The target was an HTH hxlR-type domain-containing protein from Actinomycetes.

Target sequence: MAARGGCKAVVADKWSMRVVSDLGAGPRRFTDLKRGLEGISQRMLTVTLRSLERDGIVTRTVLQVMPPNVTYELTPMGTAMLEAATPLLRWSTDYLPRITEARADYDARPGD

Starting minibinder sequence: SEEEEEEILEDIAFYAQELPVPEVKKLAREARRKMKEAKDPDEKKFYRRVFKLLLLIISRKKRNQ

Folding the sequences together gives this model.
Amino acid sequence: MAARGGCKAVVADKWSMRVVSDLGAGPRRFTDLKRGLEGISQRMLTVTLRSLERDGIVTRTVLQVMPPNVTYELTPMGTAMLEAATPLLRWSTDYLPRITEARADYDARPGD
Amino acid sequence: SEEEEEEILEDIAFYAQELPVPEVKKLAREARRKMKEAKDPDEKKFYRRVFKLLLLIISRKKRNQ
């Protein structure tokens, strides 16, 4: 196993690593993240951000103005996690077409 | 732009849904103040939308408690 303990769940979670990766480019509003993560529901993004914040990977900053400015960004722990995960994320991106093809082949199996 | 305003309203809604009613009321008062102070009609319209959104959220929170 490449990971031990709590960060294993974050690495395995579909949306958590995508959120962390997007935040690698800097602070983001909720709608910035939602736009960048095609297919994520508002509810799923909410749950994901709360989990990452609870784990200390992401922090929320609220600038008390009207309208309020709310952004999310990586903590130093979150940045370190992203750096550690970058080779795996790159592998995933490089192999996505092959994964997609394998899924199509599996799903097209002759019925029993 | 209108697209940017819609995104700001969505961000506000997401944030305010997590707040206690008294805090949402504070935001609503600030939005109303900005609406009244705004001289640009488009700016006034925007703060009216913010104000109405926050009132809707207050109403929904009270109904669900």

All structures were computed, and the effect of each change was inferred from predictions rather than measured.

## Mutant 1

Changing binder Asp11 to Arg was predicted to diminish binding severely. In the parent, the starting design, this first-helix aspartate formed a salt bridge with target Arg29 and hydrogen bonds with target Thr31, including its backbone. The mutant could not be placed reliably, probably because arginine removed the acceptor group and brought positive charge toward Arg29.

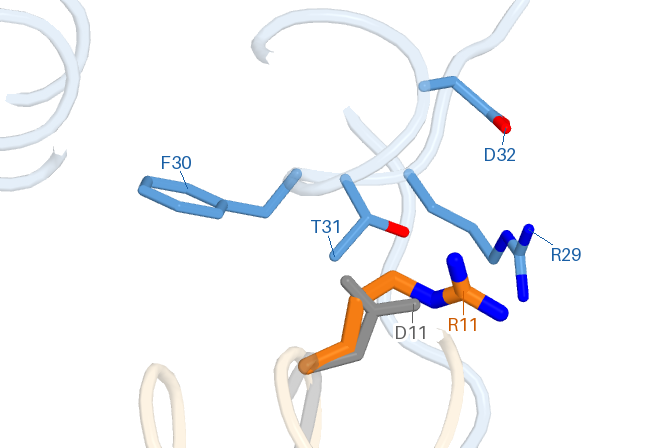
Asp11 to Arg overlaid on the parent's pose near target Arg29 and Thr31, with the old side chain gray, the new one orange and target residues blue. Each close-up shows one of several predicted models, with close polar atoms joined by dashes; only those that persist from model to model count as bonds in the text.

## Mutant 2

With binder Glu30 changed to Lys, predicted binding was unchanged. The glutamate, in the second helix, had rested against target Met66, while the lysine only grazed Gln64 and Met66. Charge seemed to matter little beside these neutral residues, and the parent was kept.

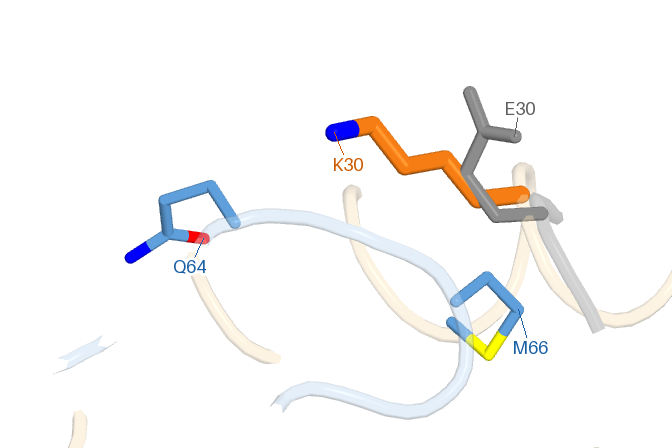
Glu30 to Lys near target Gln64 and Met66.

## Mutant 3

Four binder changes, Glu7 to Pro, Phe14 to Tyr, Glu18 to Asp and Ala31 to Leu, together underperformed in silico. In the parent, Glu7 paired with target Arg29 and Arg35, Phe14 lay against Phe30, Thr46 and Tyr72, Glu18 paired with Arg50, and Ala31 touched Met66. No dependable arrangement was predicted for the mutant. Proline removed an acid and could have distorted the first helix, but no single change could be blamed.

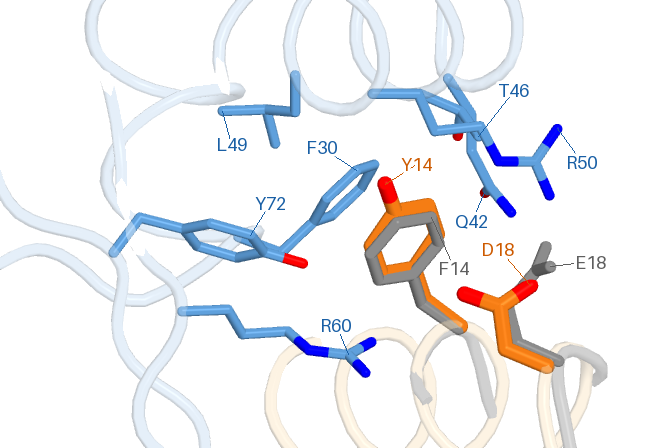
Phe14 to Tyr and Glu18 to Asp overlaid on the parent's pose near target Phe30, Thr46, Arg50 and Tyr72.

## Mutant 4

Binder Asp11 to Arg, Ile12 to Leu, Glu30 to Ala and Lys34 to His together reduced predicted binding sharply. Ile12 had contacted target Pro67, and Glu30 and Lys34 had contacted target Met66. The mutant's placement was uncertain. Arg11 alone had produced a similar loss, so the effects of the other three changes remained unknown.

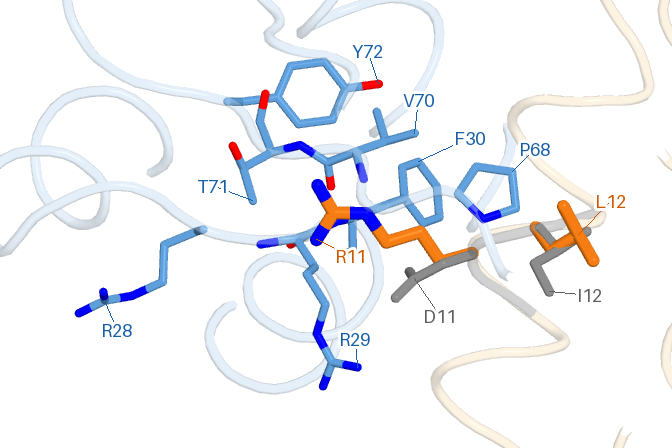
Asp11 to Arg and Ile12 to Leu overlaid on the parent's pose near target Arg29, Phe30 and Pro68.

## Mutant 5

Predicted binding improved when binder Ile12 was changed to Val. Both side chains lay against Pro67 in a target loop, so the contacts did not explain the gain. This mutant became the parent.

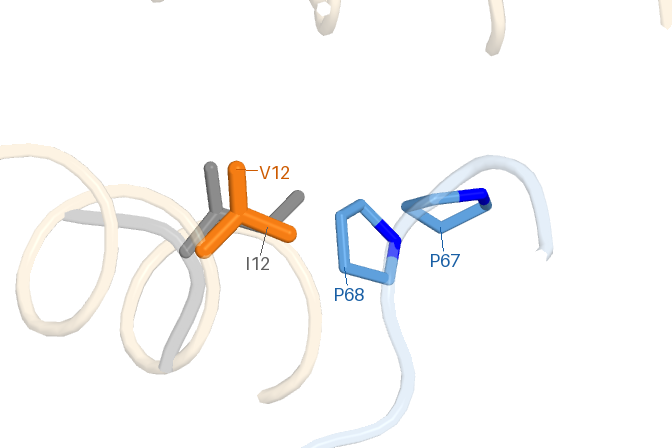
Ile12 to Val beside target Pro67 and Pro68.

## Mutant 6

Changing binder Phe14 to Val was predicted to boost binding substantially. The first-helix phenylalanine had contacted target Phe30 and Thr46, whereas valine kept Phe30 and met Gln42 in place of Thr46. A compact hydrophobic group may have fitted against these target helices more easily than an aromatic ring. Val14 was carried forward.

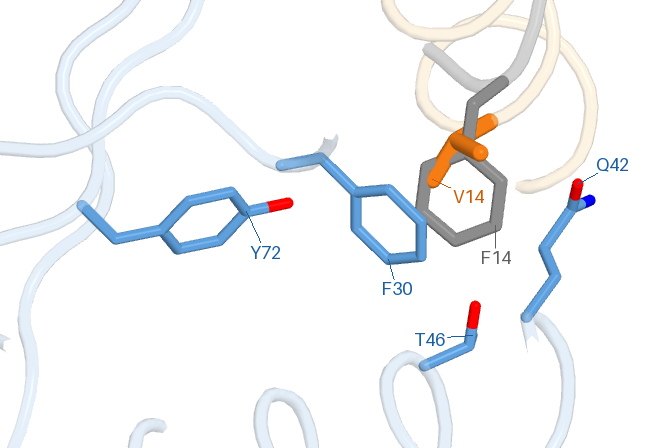
Phe14 to Val among target Phe30, Gln42, Thr46 and Tyr72.

## Mutant 7

Binder Glu3 to Arg left predicted binding essentially unchanged. Neither residue, near the start of the first helix, made lasting contact with the target, which probably explained why the charge reversal was tolerated. Glu3 was retained.

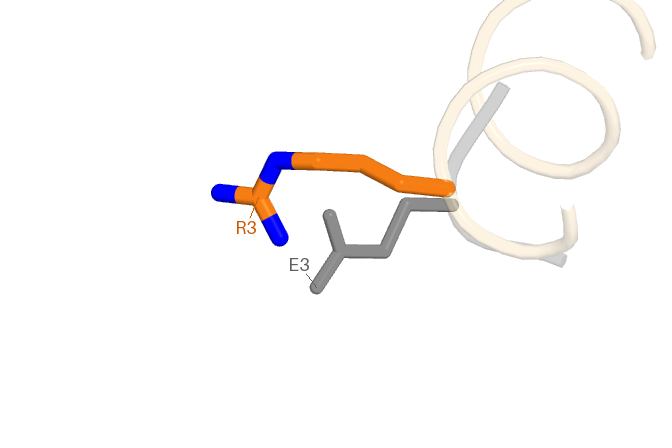
Glu3 to Arg, with no target residue close enough to be drawn.

## Mutant 8

The combination of binder Glu7 to Asp, Ile8 to Thr, Glu30 to Gly and Tyr47 to Phe outperformed the parent in silico. Asp7 preserved the salt bridges to target Arg29 and Arg35 and the contact with Thr31, but no longer sat close to target Asp32, possibly easing repulsion. Thr8, like isoleucine, touched target Pro67, while Gly30 only brushed Met66. Phe47, in the binder's third helix, added target Pro67 to its Met66 contact, and binder Val12 lost touch with Pro67. The gain could not be assigned to one change, and all four entered the new parent.

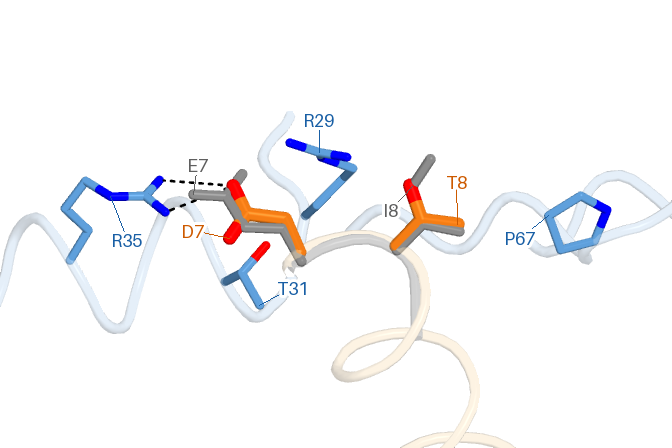
Glu7 to Asp and Ile8 to Thr near target Arg29, Thr31, Arg35 and Pro67.

## Mutant 9

Predicted binding was unaffected by changing binder Lys61 to Ala. This third-helix position had no persistent target contact with either side chain, and the change was not kept.

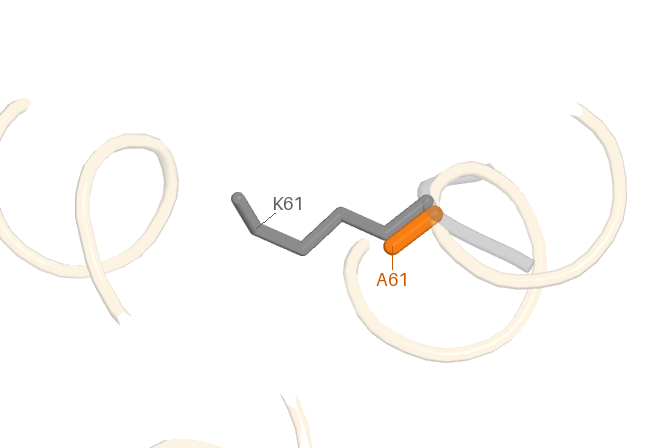
Lys61 to Ala, with no target residue near enough to show.

## Mutant 10

Binder Glu3 to Arg, made in the current parent, again performed about equally in silico. Here the glutamate grazed target Arg35, and the arginine lay against it, bringing like charges together. Added contact may have offset repulsion, or this peripheral position may have mattered little. The parent was kept.

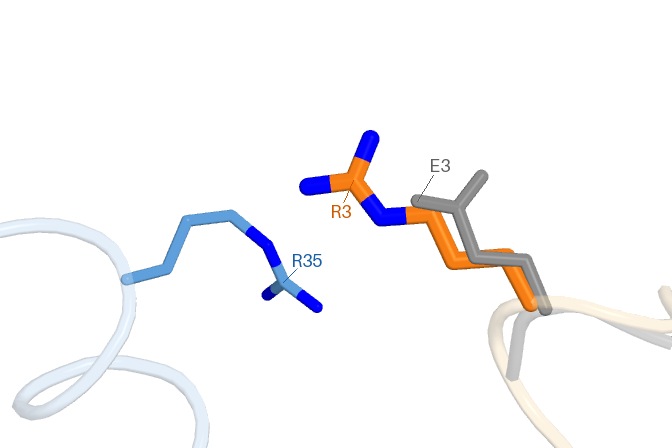
Glu3 to Arg beside target Arg35.

## Mutant 11

Changing binder Arg33 to Lys made no appreciable difference to predicted binding. The change conserved positive charge at a second-helix position that did not consistently reach the target before or after. Arg33 stayed.

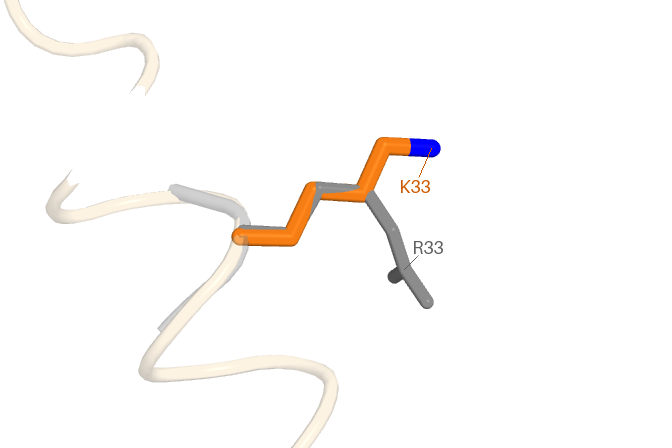
Arg33 to Lys, with no target residue within drawing range.

## Mutant 12

With binder Glu18 shortened to Asp, predicted binding was unchanged. Aspartate maintained the salt bridge to target Arg50 and added one to Arg60, without evident benefit. Either acid appeared to suit this basic patch, and Glu18 was retained.

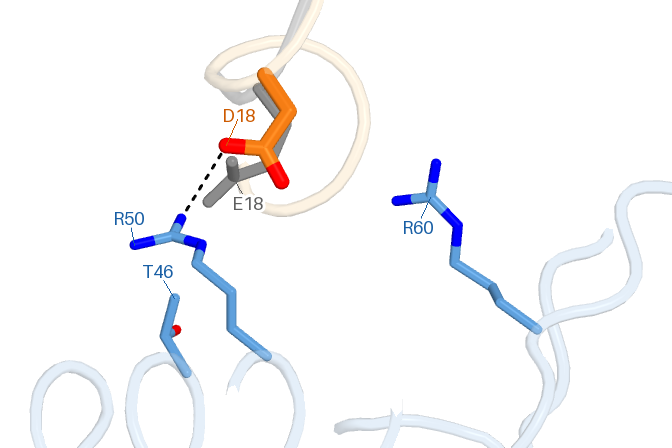
Glu18 to Asp near target Thr46, Arg50 and Arg60.

## Mutant 13

Binder Thr8 to Ile, Gly30 to Ala, Arg33 to Lys and Phe47 to Tyr together roughly matched the parent in silico. Ile8 still touched target Pro67, Ala30 skimmed Met66 as glycine had, and Lys33 made no regular contact. Tyr47 kept target Met66 but lost Pro67. Restoring the original residues at positions 8 and 47 without a cost hinted that Asp7 had contributed to the gain in mutant 8, although it was never tested alone. The parent was kept.

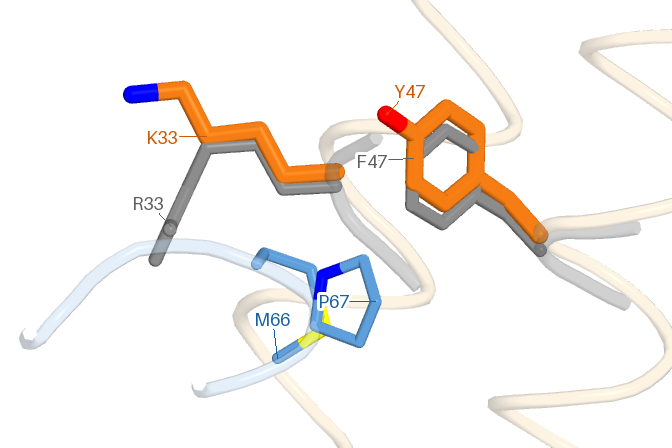
Phe47 to Tyr and Arg33 to Lys, shown with target Met66 and Pro67.

## Mutant 14

Changing binder Gln17 to Pro reduced predicted binding. A faint contact with target Gln42 disappeared, while binder Glu18 gained a salt bridge to target Arg60. Because proline lacks a backbone amide hydrogen, the loss more likely reflected disturbance of the first helix than the missing contact. The change was discarded.

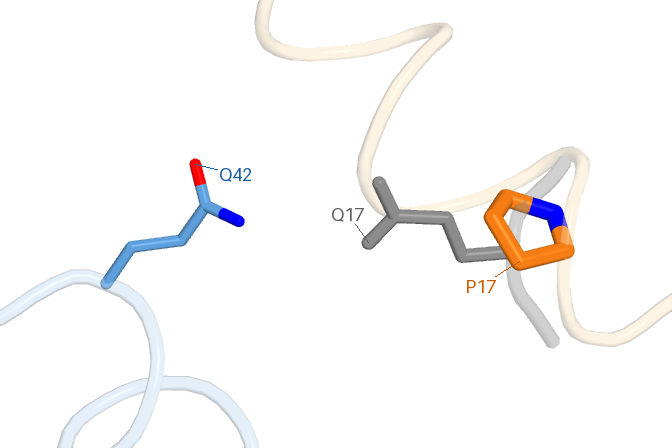
Gln17 to Pro near target Gln42.

## Mutant 15

Binder Asp7 to Tyr, Glu10 to Met, Tyr15 to His and Glu18 to Lys together underperformed in silico by a wide margin. In the parent, Asp7 paired with target Arg29 and Arg35, Glu10 with Lys34, and Glu18 with Arg50, while Tyr15 lay against Arg60, Val62, Pro68 and Val70. The mutant had no reliably predicted binding mode. Removing these acids from a basic surface and shrinking the aromatic ring were both plausible causes, but could not be separated. The parent was kept.

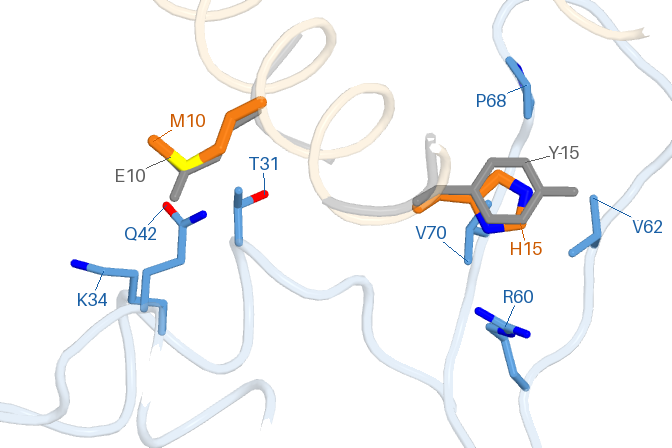
Tyr15 to His and Glu10 to Met with target Thr31, Lys34, Arg60, Val62, Pro68 and Val70.

## Mutant 16

Predicted binding held steady when binder Lys36 was changed to Leu. Neither side chain engaged the target consistently from this second-helix position, so the added hydrophobic surface apparently had no partner. Lys36 was retained.

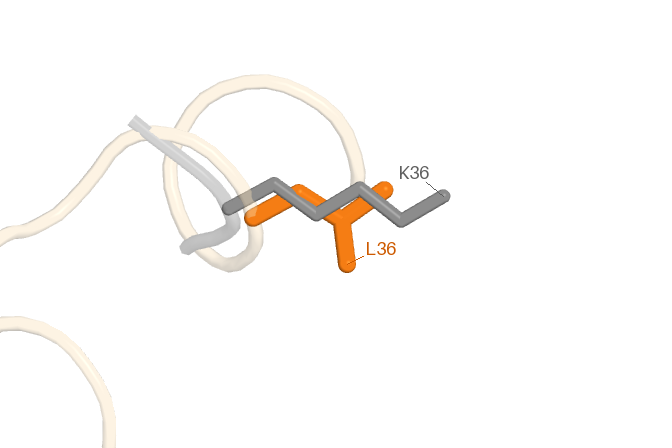
Lys36 to Leu, with no target residue close enough to appear.

## Mutant 17

Binder Ala31 to Ile was predicted to diminish binding. Alanine had touched target Met66, and isoleucine reached both Met66 and Pro67. Binder Val12 also regained target Pro67, but binder Phe47 lost Met66. The bulkier side chain may have crowded the loop out of its preferred position, a reading compatible with the result for Leu31 in mutant 3. Ala31 was kept.

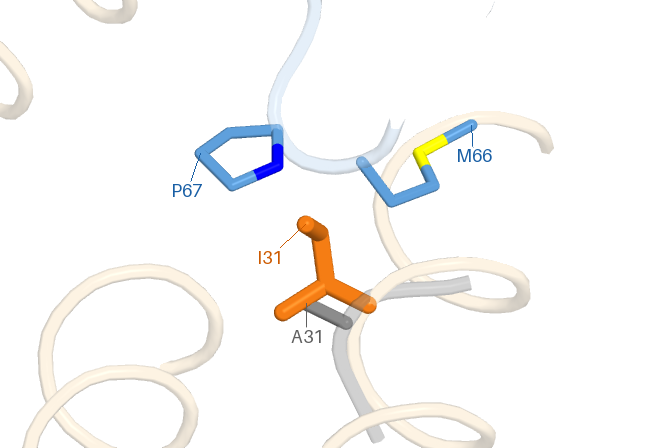
Ala31 to Ile beside target Met66 and Pro67.

## Final design and target preferences

The best design was mutant 8, which far outperformed the starting design in silico and had a confidently predicted interface. It carried Glu7 to Asp, Ile8 to Thr, Ile12 to Val, Phe14 to Val, Glu30 to Gly and Tyr47 to Phe.

Final sequence: SEEEEEDTLEDVAVYAQELPVPEVKKLARGARRKMKEAKDPDEKKFFRRVFKLLLLIISRKKRNQ

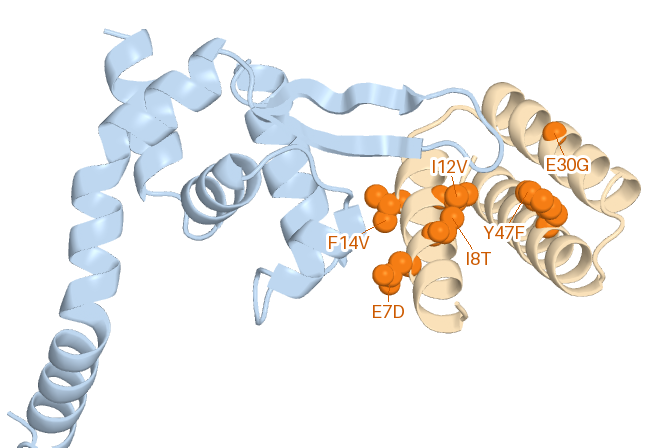
The final complex, with the target pale blue, the binder pale orange and side chains that differ from the start as orange spheres.

The predictions favored an acidic first helix facing the target's basic residues. Binder Asp11, which engaged target Arg29 and Thr31, had the clearest support. Binder Glu4 also paired with target Arg29, Asp7 with Arg29 and Arg35, Glu10 with Lys34, and either acid at position 18 with Arg50.

Among the nonpolar contacts, valine was strongly favored over phenylalanine at binder position 14, against target Phe30, and was preferred to isoleucine at position 12. Binder Tyr15 covered target Val62, Pro68 and Val70, though it was never changed alone. The target loop from Met66 to Pro68 was held by binder Thr8, Leu27, Ala31, Lys34, Phe46 and Phe47, with small size favored at position 31 and either phenylalanine or tyrosine tolerated at 47.

The predictions argued against arginine at binder position 11, wholesale removal of the interface acids, proline within the first helix, and added bulk at position 31. The changes tried alone at binder positions 3, 30, 33, 36 and 61 offered no predicted benefit.